Researcher: The target is the large ribosomal subunit protein uL30 from an unclassified Chloroflexota bacterium, perhaps only one domain of it. The binder is a nanobody, and numbering simply counts along each chain.
Target sequence: MSEQNNAAATGDKQIKVTLLKSPIRSRGNHKDTIKSLGLHRINDSHVLPDNPAVRGMVNTVRQWVKVEEV
Starting nanobody: QVQLVESVGGLVQPGDSLRLSCAASGPAFLVKSMAWFRQVPGKEREFVSHIFGKNIALYADSVEGRFTISRDSAKRTVYLQMNTLAPEDTAAYYCAASSIDSVLGYRARYMDSWGQGTLVTVSS

In silico complex, binder last:
């Protein structure tokens, strides 16, 4: 059986993370995680490696960010 | 102003372990995160590992599971424990430091200071 999602699976090891909400009212652990993602202002975005460490950070702050497959 | 002093590397056999260390001196705000990169002659410098935030560690796919980064923030020293070394790990290893304390430091352009490099040779 040939593999079907070749281009998406082989070429997409990155995600784009965008800050959609201000972190000013967030609690310390969420604020720290947003900072660790390099996000400081609304609409800041970064293309990051899609690995368990990055996914863990994004998941912690999913209410503040948008995640796009690259 | 930031000086990075790496430990001596070495010549080891396949399957061996080696621990590198790197101590930073200079202004603390320039050493908020630390990383290891490596370079084989004729190839691009390659990211190995980065430690930032509250000891969040990021690894290149090629070393994950075999290498472990850690640090002593009070001594501004970073360590790289390299286990299960293979000939493809042969390279000059560079310590680097950044004023950026976030995941972004996996990219070499965000590093403010570099060590002179230390050779690790894994015999084939």
């Amino acid at each position: 059986m040939s593999e079907q999602n070749n281009a998406a699976a082989t070429g997409d090891k990155q995600i784009k993370v965008t800050l959609l909400k201000s972190p000013i009212r967030s609690r310390g652990n969420h604020k720290d995680t947003i900072k660790s993602l390099g996000l400081h202002r609304i609409n800041d975005s970064h293309v990051l490696p899609d690995n368990p460490a990055v996914r863990g950070m994004v998941n912690t702050v999913r209410q503040w960010v948008k995640v796009e497959e690259v | 102003q930031v000086q990075l002093v790496e430990s001596v590397g070495g010549l080891v056999q396949p399957g061996d372990s080696l621990r590198l260390s790197c101590a930073a001196s200079g202004p603390a705000f320039l050493v908020k995160s630390m990383a290891w990169f490596r370079q084989v002659p004729g190839k691009e410098r390659e990211f190995v590992s980065h430690i930032f935030g509250k000891n969040i560690a990021l690894y290149a796919d090629s070393v994950e599971g075999r290498f472990t980064i850690s640090r002593d923030s009070a001594k501004r020293t970073v360590y790289l424990q390299m286990n299960t070394l293979a000939p493809e790990d042969t390279a000059a290893y560079y310590c680097a430091a950044s004023s950026i304390d976030s995941v972004l430091g996996y990219r070499a352009r965000y590093m403010d200071s570099w060590g002179q490099g230390t050779l690790v040779t894994v015999s084939s």
How does the starting design sit?

Modeller: It uses two loops, CDR2 and CDR3. In CDR2, the binder's Phe52 rests on the target's Ser36 and Met57, Ile56 also meets Met57, and Lys54 forms a salt bridge with Asp32. In CDR3, Ser102 sits on Ser36, Val103 pairs backbone to backbone with Ser36 and nestles against Leu37, Leu48 and Met57, Leu104 meets His46, Tyr106 lies on Pro49, and Arg107 hydrogen-bonds to the backbone of Val47. Nothing here was measured in a laboratory: structures and binding effects alike are computed predictions. This design is the first reference.

Researcher: If L58I, R109E and M111I were made together, would binding to the target suffer?

Modeller: No, binding is predicted to improve, and all three mutations enter the reference. The contacts don't explain it. CDR2 residue 58 only grazes the target's Pro49, Asn51, Ala53 and Val54 before and after, while CDR3 residues 109 and 111 have no steady contact in either version. No single mutation can be credited.

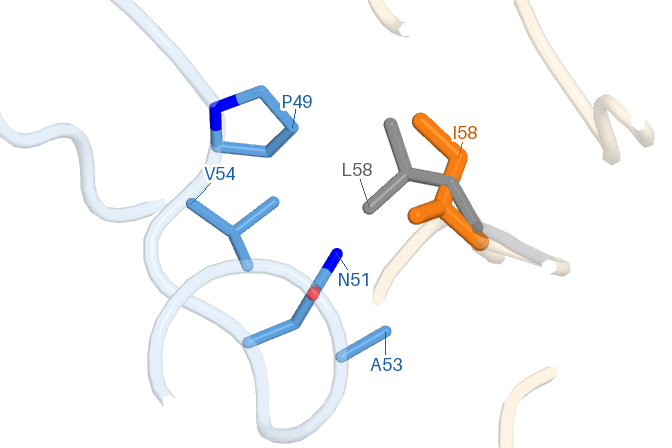
L58I, with the old side chain in gray, the new one in orange and the target's Pro49, Asn51, Ala53 and Val54 in blue; the old binder is laid onto the new pose. Each close-up shows one of several predicted models, with close polar atoms joined by dashes; the text counts only contacts that most of the models share.

Researcher: I would like to ask, if you don't mind, whether F52L in CDR2 is bad news for the binding of the binder.

Modeller: No, it's good news in the predictions, and L52 joins the reference. Leu52 keeps the contact with the target's Ser36 but gives up Met57. Nearby, the binder's Ile58 now rests firmly on Pro49 and Asn51, and the backbone of Tyr59 hydrogen-bonds to Asn51. Perhaps the smaller leucine lets this part of the loop sit closer.

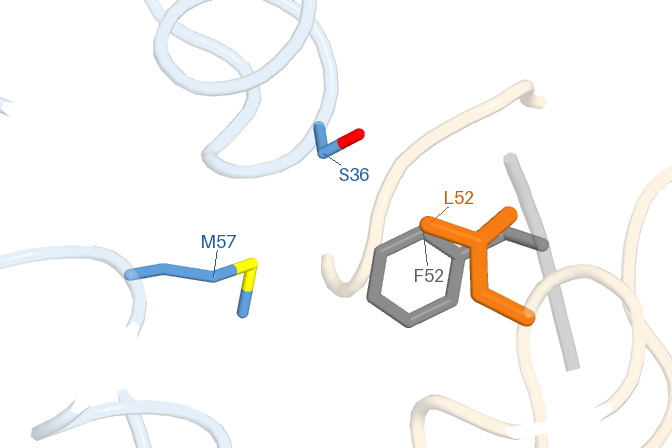
F52L beside the target's Ser36 and Met57.

Researcher: True or false: S102A in CDR3 makes the binder a weaker binder of the target.

Modeller: True, it is predicted to become much weaker, so the reference is unchanged. Ser102 rests on the target's Ser36; with alanine, the model finds no placement it can trust. Alanine is also small but lacks the polar hydroxyl, which may matter beside another serine.

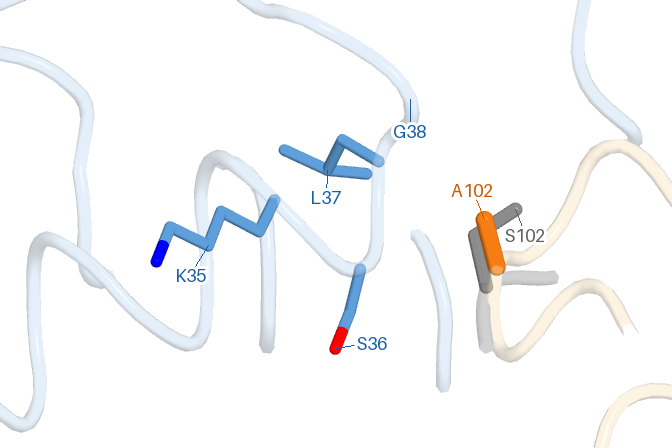
S102A near the target's Lys35, Ser36, Leu37 and Gly38.

Researcher: If I56W were made in CDR2, would binding to the target suffer?

Modeller: Yes, binding is expected to suffer badly, and the mutation is dropped. Ile56 lies against the target's Met57. The tryptophan mutant has no dependable pose, possibly because so large a side chain doesn't fit where isoleucine did.

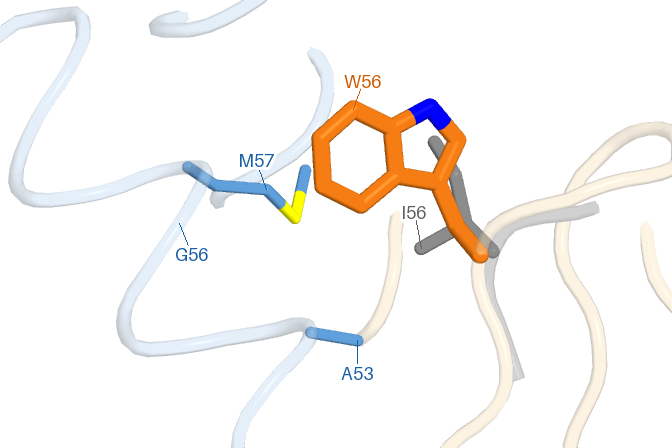
I56W near the target's Ala53, Gly56 and Met57.

Researcher: Would L52V, at the CDR2 position that already changed once, be bad news for the binding of the binder?

Modeller: Yes, it's bad news by a wide margin in the predictions, and Leu52 stays. Leucine reaches the target's Ser36, whereas the valine mutant is not placed reliably. Valine is just as greasy but shorter, so reach may be what is missing.

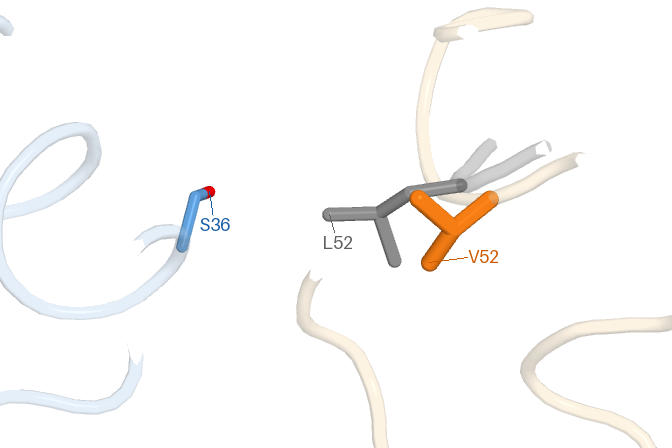
L52V beside the target's Ser36.

Researcher: True or false: D101P in CDR3 makes the binder a weaker binder of the target.

Modeller: True, it is modelled as much weaker, and Asp101 is kept. Asp101 forms a salt bridge with the target's Lys35. Proline carries no charge to offer that lysine, which probably contributes, and the mutant's position at the interface is uncertain.

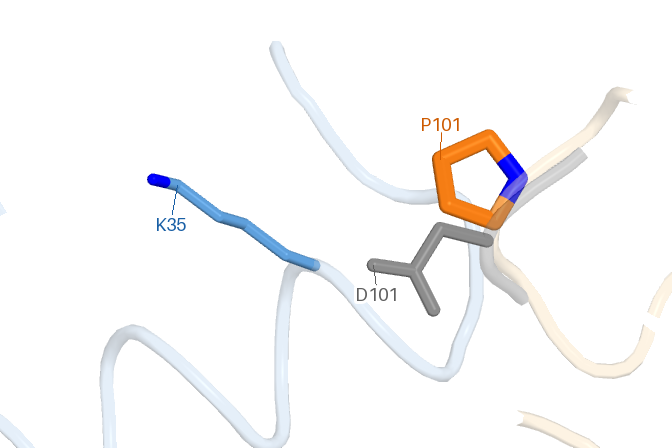
D101P facing the target's Lys35.

Researcher: If L52F, I58L and I100L were made together, the first two restoring starting residues, would binding to the target suffer?

Modeller: Yes, binding is predicted to suffer greatly, and none is adopted. Phe52 touches the target's Ser36 and regains Met57, but Leu58 keeps Pro49 and loses Asn51. Residue 100 has no steady contact either way. The whole pose shifts: Tyr59 loses its backbone hydrogen bond to Asn51, and the binder's Asp61 loses its contacts with Asp12 and Lys13. The three mutations can't be separated.

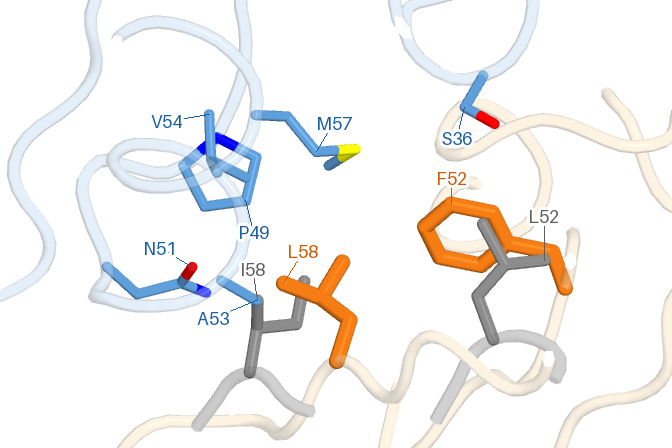
I58L and L52F near the target's Ser36, Pro49, Asn51, Ala53, Val54 and Met57.

Researcher: Is L104T, in CDR3, bad news for the binding of the binder?

Modeller: Yes, it's very bad news according to the predictions, and Leu104 stays. In the reference it lies on the target's Gly38 and His46. Threonine is shorter and more polar, so it probably fills that spot less well; the model can't place the mutant with confidence.

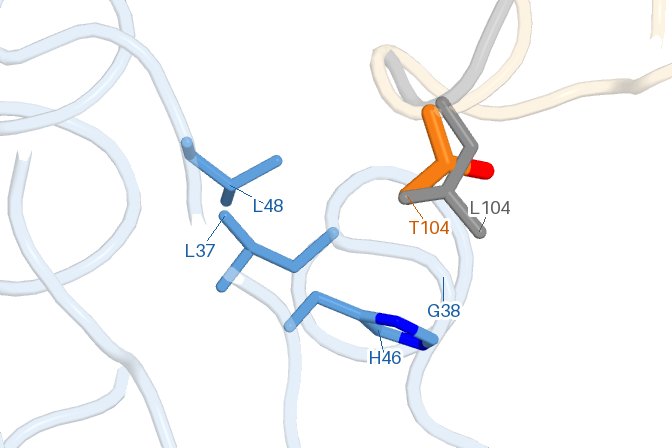
L104T near the target's Leu37, Gly38, His46 and Leu48, with the mutant laid onto the earlier design's pose.

Researcher: True or false: Y106D in CDR3 makes the binder a weaker binder of the target.

Modeller: True, much weaker in the predictions, and the reference keeps Tyr106. The tyrosine side chain hydrogen-bonds to the backbone of the target's Val47 and covers Leu48 and Pro49. Aspartate swaps a broad aromatic ring for a small charged group, a likely poor match for leucine and proline. Its pose is unreliable.

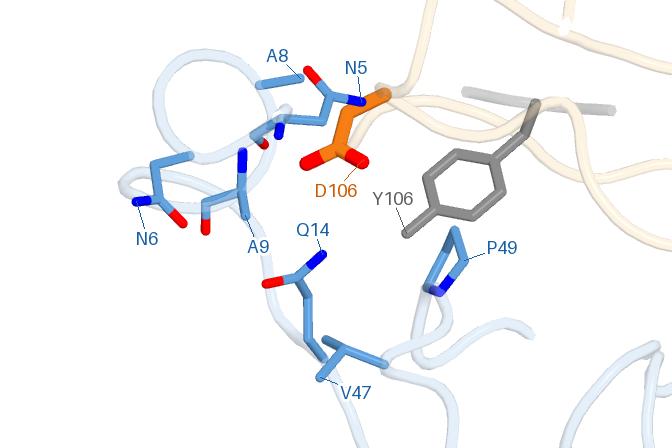
Y106D near the target's Asn5, Asn6, Ala8, Ala9, Gln14, Val47 and Pro49, with the mutant laid onto the earlier design's pose.

Researcher: If Y59W were made in CDR2, would binding to the target suffer?

Modeller: No, binding is predicted to improve, and W59 enters the reference. The hydrogen bond to the target's Asn51 comes from the binder's backbone, so it survives the change of side chain. Trp59 also rests against Asn51 and Pro52, where its larger aromatic surface plausibly helps.

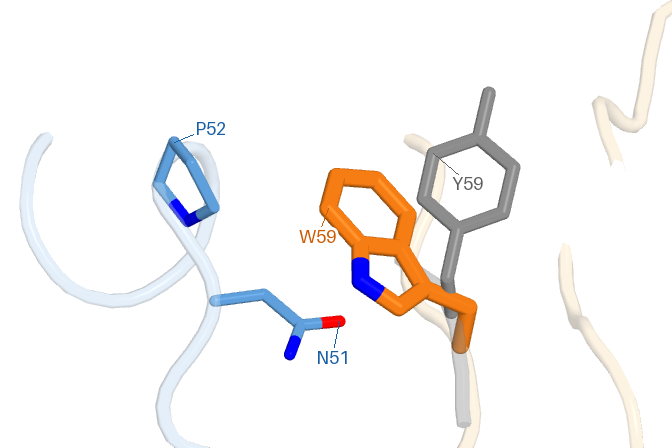
Y59W beside the target's Asn51 and Pro52.

Researcher: Would I58R, S102P and L104V together be bad news for the binding of the binder?

Modeller: Yes, the predictions call it very bad news, and the reference stands. It loses the reliable placement of Ile58 on the target's Pro49 and Asn51, Ser102 on Ser36, and Leu104 on Gly38 and His46. Arginine puts a charge where a greasy side chain sat, which may hurt, but the trio can't be untangled.

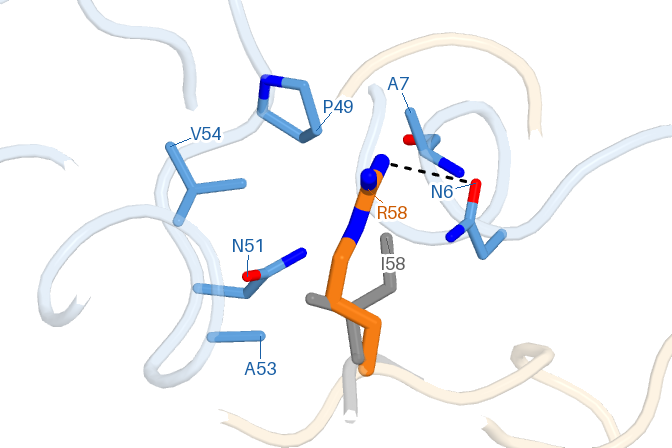
I58R near the target's Asn6, Ala7, Pro49, Asn51, Ala53 and Val54.

Researcher: True or false: L52P in CDR2 makes the binder a weaker binder of the target.

Modeller: True, it is predicted to be far weaker, and Leu52 remains. The contact with the target's Ser36 can no longer be modelled dependably. Proline is shorter than leucine and stiffens the backbone; either could be responsible.

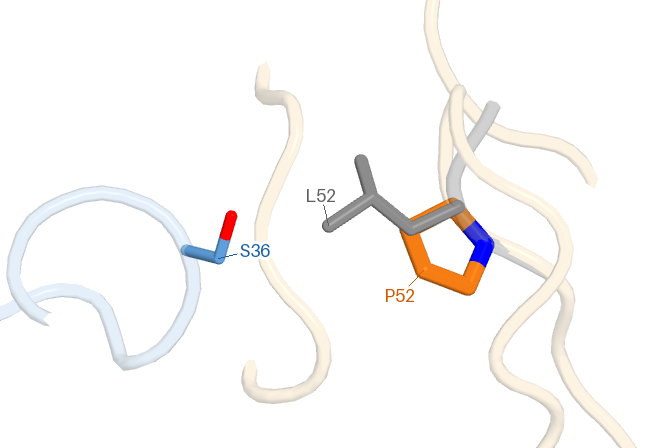
L52P beside the target's Ser36, with the mutant laid onto the earlier design's pose.

Researcher: If S102N were made in CDR3, would binding to the target suffer?

Modeller: Yes, severely, by the predictions, and Ser102 is retained. Asn102 still touches the target's Ser36 and adds Gly38, yet the binder's Asp101 loses its salt bridge with Lys35 and Leu104 loses Gly38. Asparagine is polar like serine but bulkier, so it may crowd its neighbours.

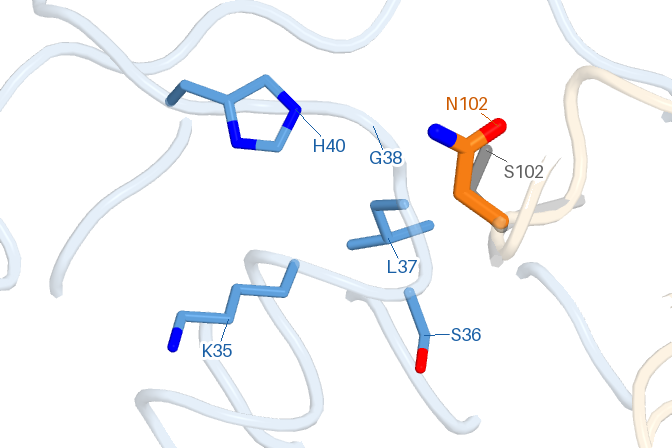
S102N near the target's Lys35, Ser36, Leu37, Gly38 and His40.

Researcher: Would L52H, D101T and S102M together be bad news for the binding of the binder?

Modeller: Yes, very bad news in the modelling, and all three are left out. The reference has Leu52 and Ser102 on the target's Ser36 and Asp101 paired with Lys35; the mutant has no trustworthy arrangement. Threonine removes the negative charge facing Lys35, a plausible part of the loss, though the shares remain unknown.

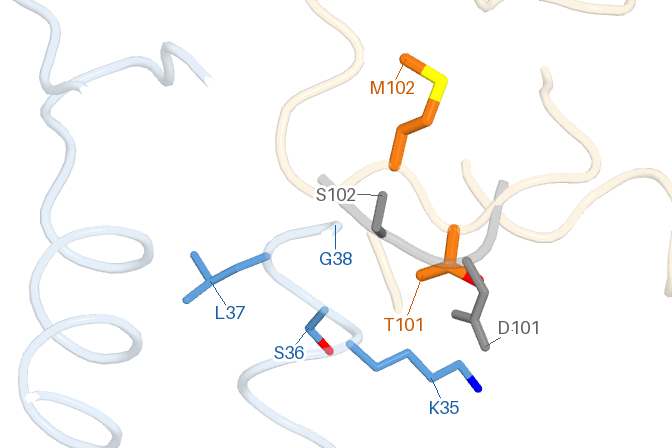
D101T and S102M near the target's Lys35, Ser36, Leu37 and Gly38, with the mutant laid onto the earlier design's pose.

Researcher: True or false: A108Q in CDR3 makes the binder a weaker binder of the target.

Modeller: False; its predicted binding barely shifts, and the reference keeps Ala108. Neither residue touches the target steadily. Oddly, the mutant's model lacks Asp101's salt bridge with Lys35 and Tyr106's hydrogen bond to Val47, so the contacts don't explain the steady result.

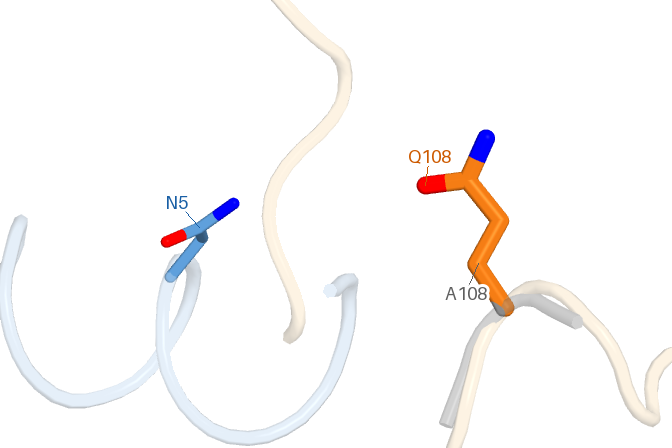
A108Q near the target's Asn5.

Researcher: If I58L, S102N and L104Y were made together, would binding to the target suffer?

Modeller: Yes, binding is expected to suffer heavily, and the reference holds. All three positions lose their confident placement: 58 on the target's Pro49 and Asn51, 102 on Ser36, 104 on Gly38 and His46. S102N was already harmful alone in the predictions; what the other two add is unclear.

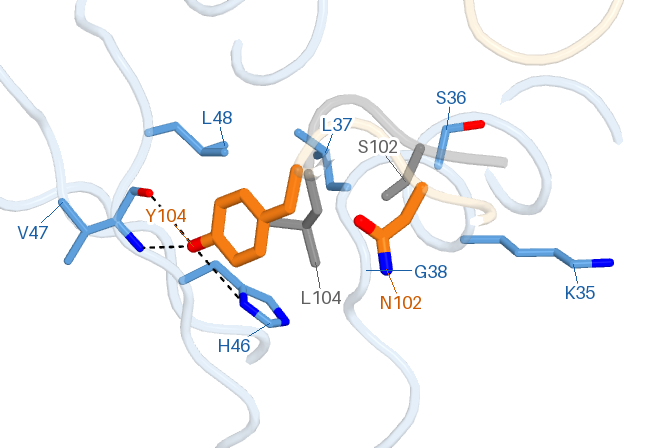
L104Y and S102N near the target's Lys35, Ser36, Leu37, Gly38, His46, Val47 and Leu48.

Researcher: Is V103F, in the middle of CDR3, bad news for the binding of the binder?

Modeller: Yes, it's predicted to be very bad news, and Val103 stays. It pairs with Ser36 through the backbone and rests on the target's Leu37 and Leu48. Phenylalanine is also greasy but much larger, so crowding is the likelier problem; its pose can't be trusted.

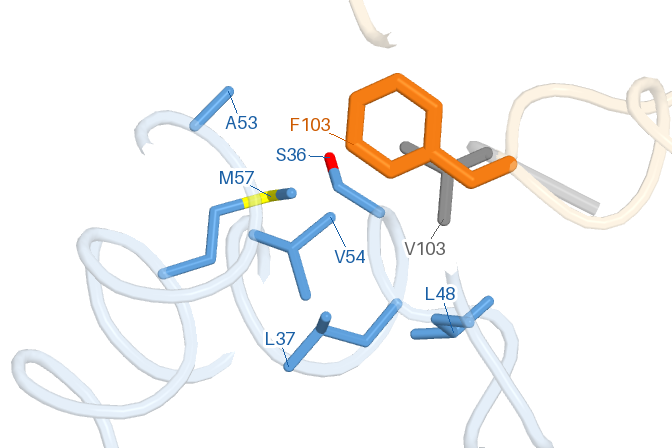
V103F near the target's Ser36, Leu37, Leu48, Ala53, Val54 and Met57, with the mutant laid onto the earlier design's pose.

Researcher: True or false: Y106I in CDR3 makes the binder a weaker binder of the target.

Modeller: True, it is predicted to be weaker, plainly though not drastically, and Tyr106 stays. Isoleucine still covers the target's Pro49 but can't make the side-chain hydrogen bond to Val47's backbone, which probably accounts for some of the loss.

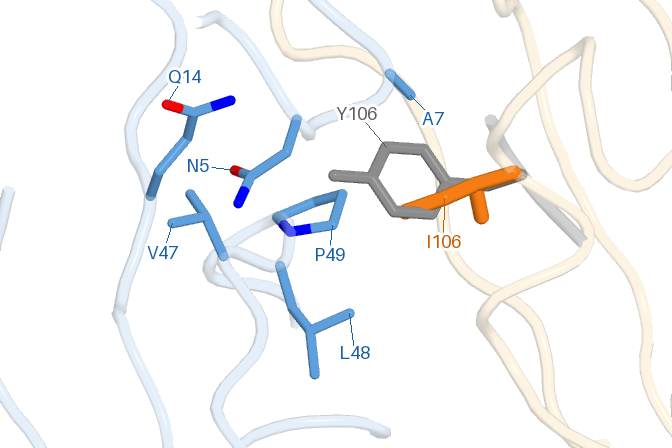
Y106I near the target's Asn5, Ala7, Gln14, Val47, Leu48 and Pro49.

Researcher: Which design ends up best?

Modeller: The one carrying L58I, R109E, M111I, F52L and Y59W, predicted to bind far better than the start.
Final sequence: QVQLVESVGGLVQPGDSLRLSCAASGPAFLVKSMAWFRQVPGKEREFVSHILGKNIAIWADSVEGRFTISRDSAKRTVYLQMNTLAPEDTAAYYCAASSIDSVLGYRAEYIDSWGQGTLVTVSS

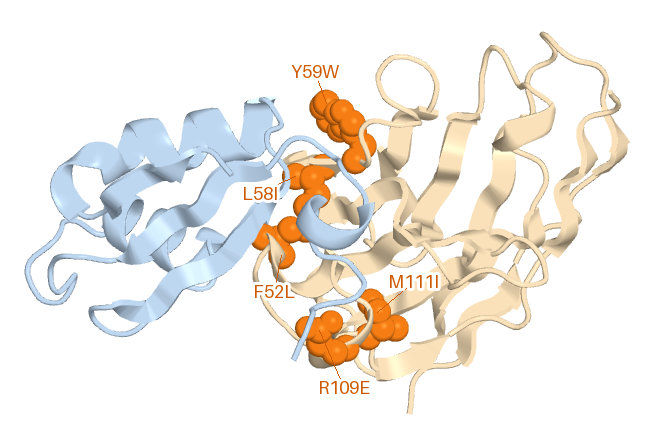
The whole final complex, target in pale blue and binder in pale orange, with the side chains that differ from the start as orange spheres.

Researcher: So what does this target want from a binder?

Modeller: The predictions favor a snug, mostly greasy CDR2. Position 52 wants leucine against Ser36: valine and proline fail alone, and phenylalanine was the weaker choice in the one direct comparison. Position 56 wants isoleucine on Met57, not tryptophan. Position 59 favors tryptophan over tyrosine beside Asn51 and Pro52. Isoleucine suits 58, though its alternatives were only tried in combinations.

In CDR3, keep a negative charge at 101 facing Lys35, and avoid proline there. Position 102 wants serine, small and polar: alanine and asparagine both fail alone. Keep valine at 103, where phenylalanine fails, and leucine at 104, where threonine fails; valine and tyrosine at 104 appeared only in failing groups. Position 106 wants tyrosine, for both its ring and its hydrogen bond; aspartate is much worse than isoleucine. Position 108 tolerates glutamine. In the final model, Arg107 forms a salt bridge with Glu3 and Asp61 contacts Asp12 and Lys13, but neither was varied, so their importance remains open.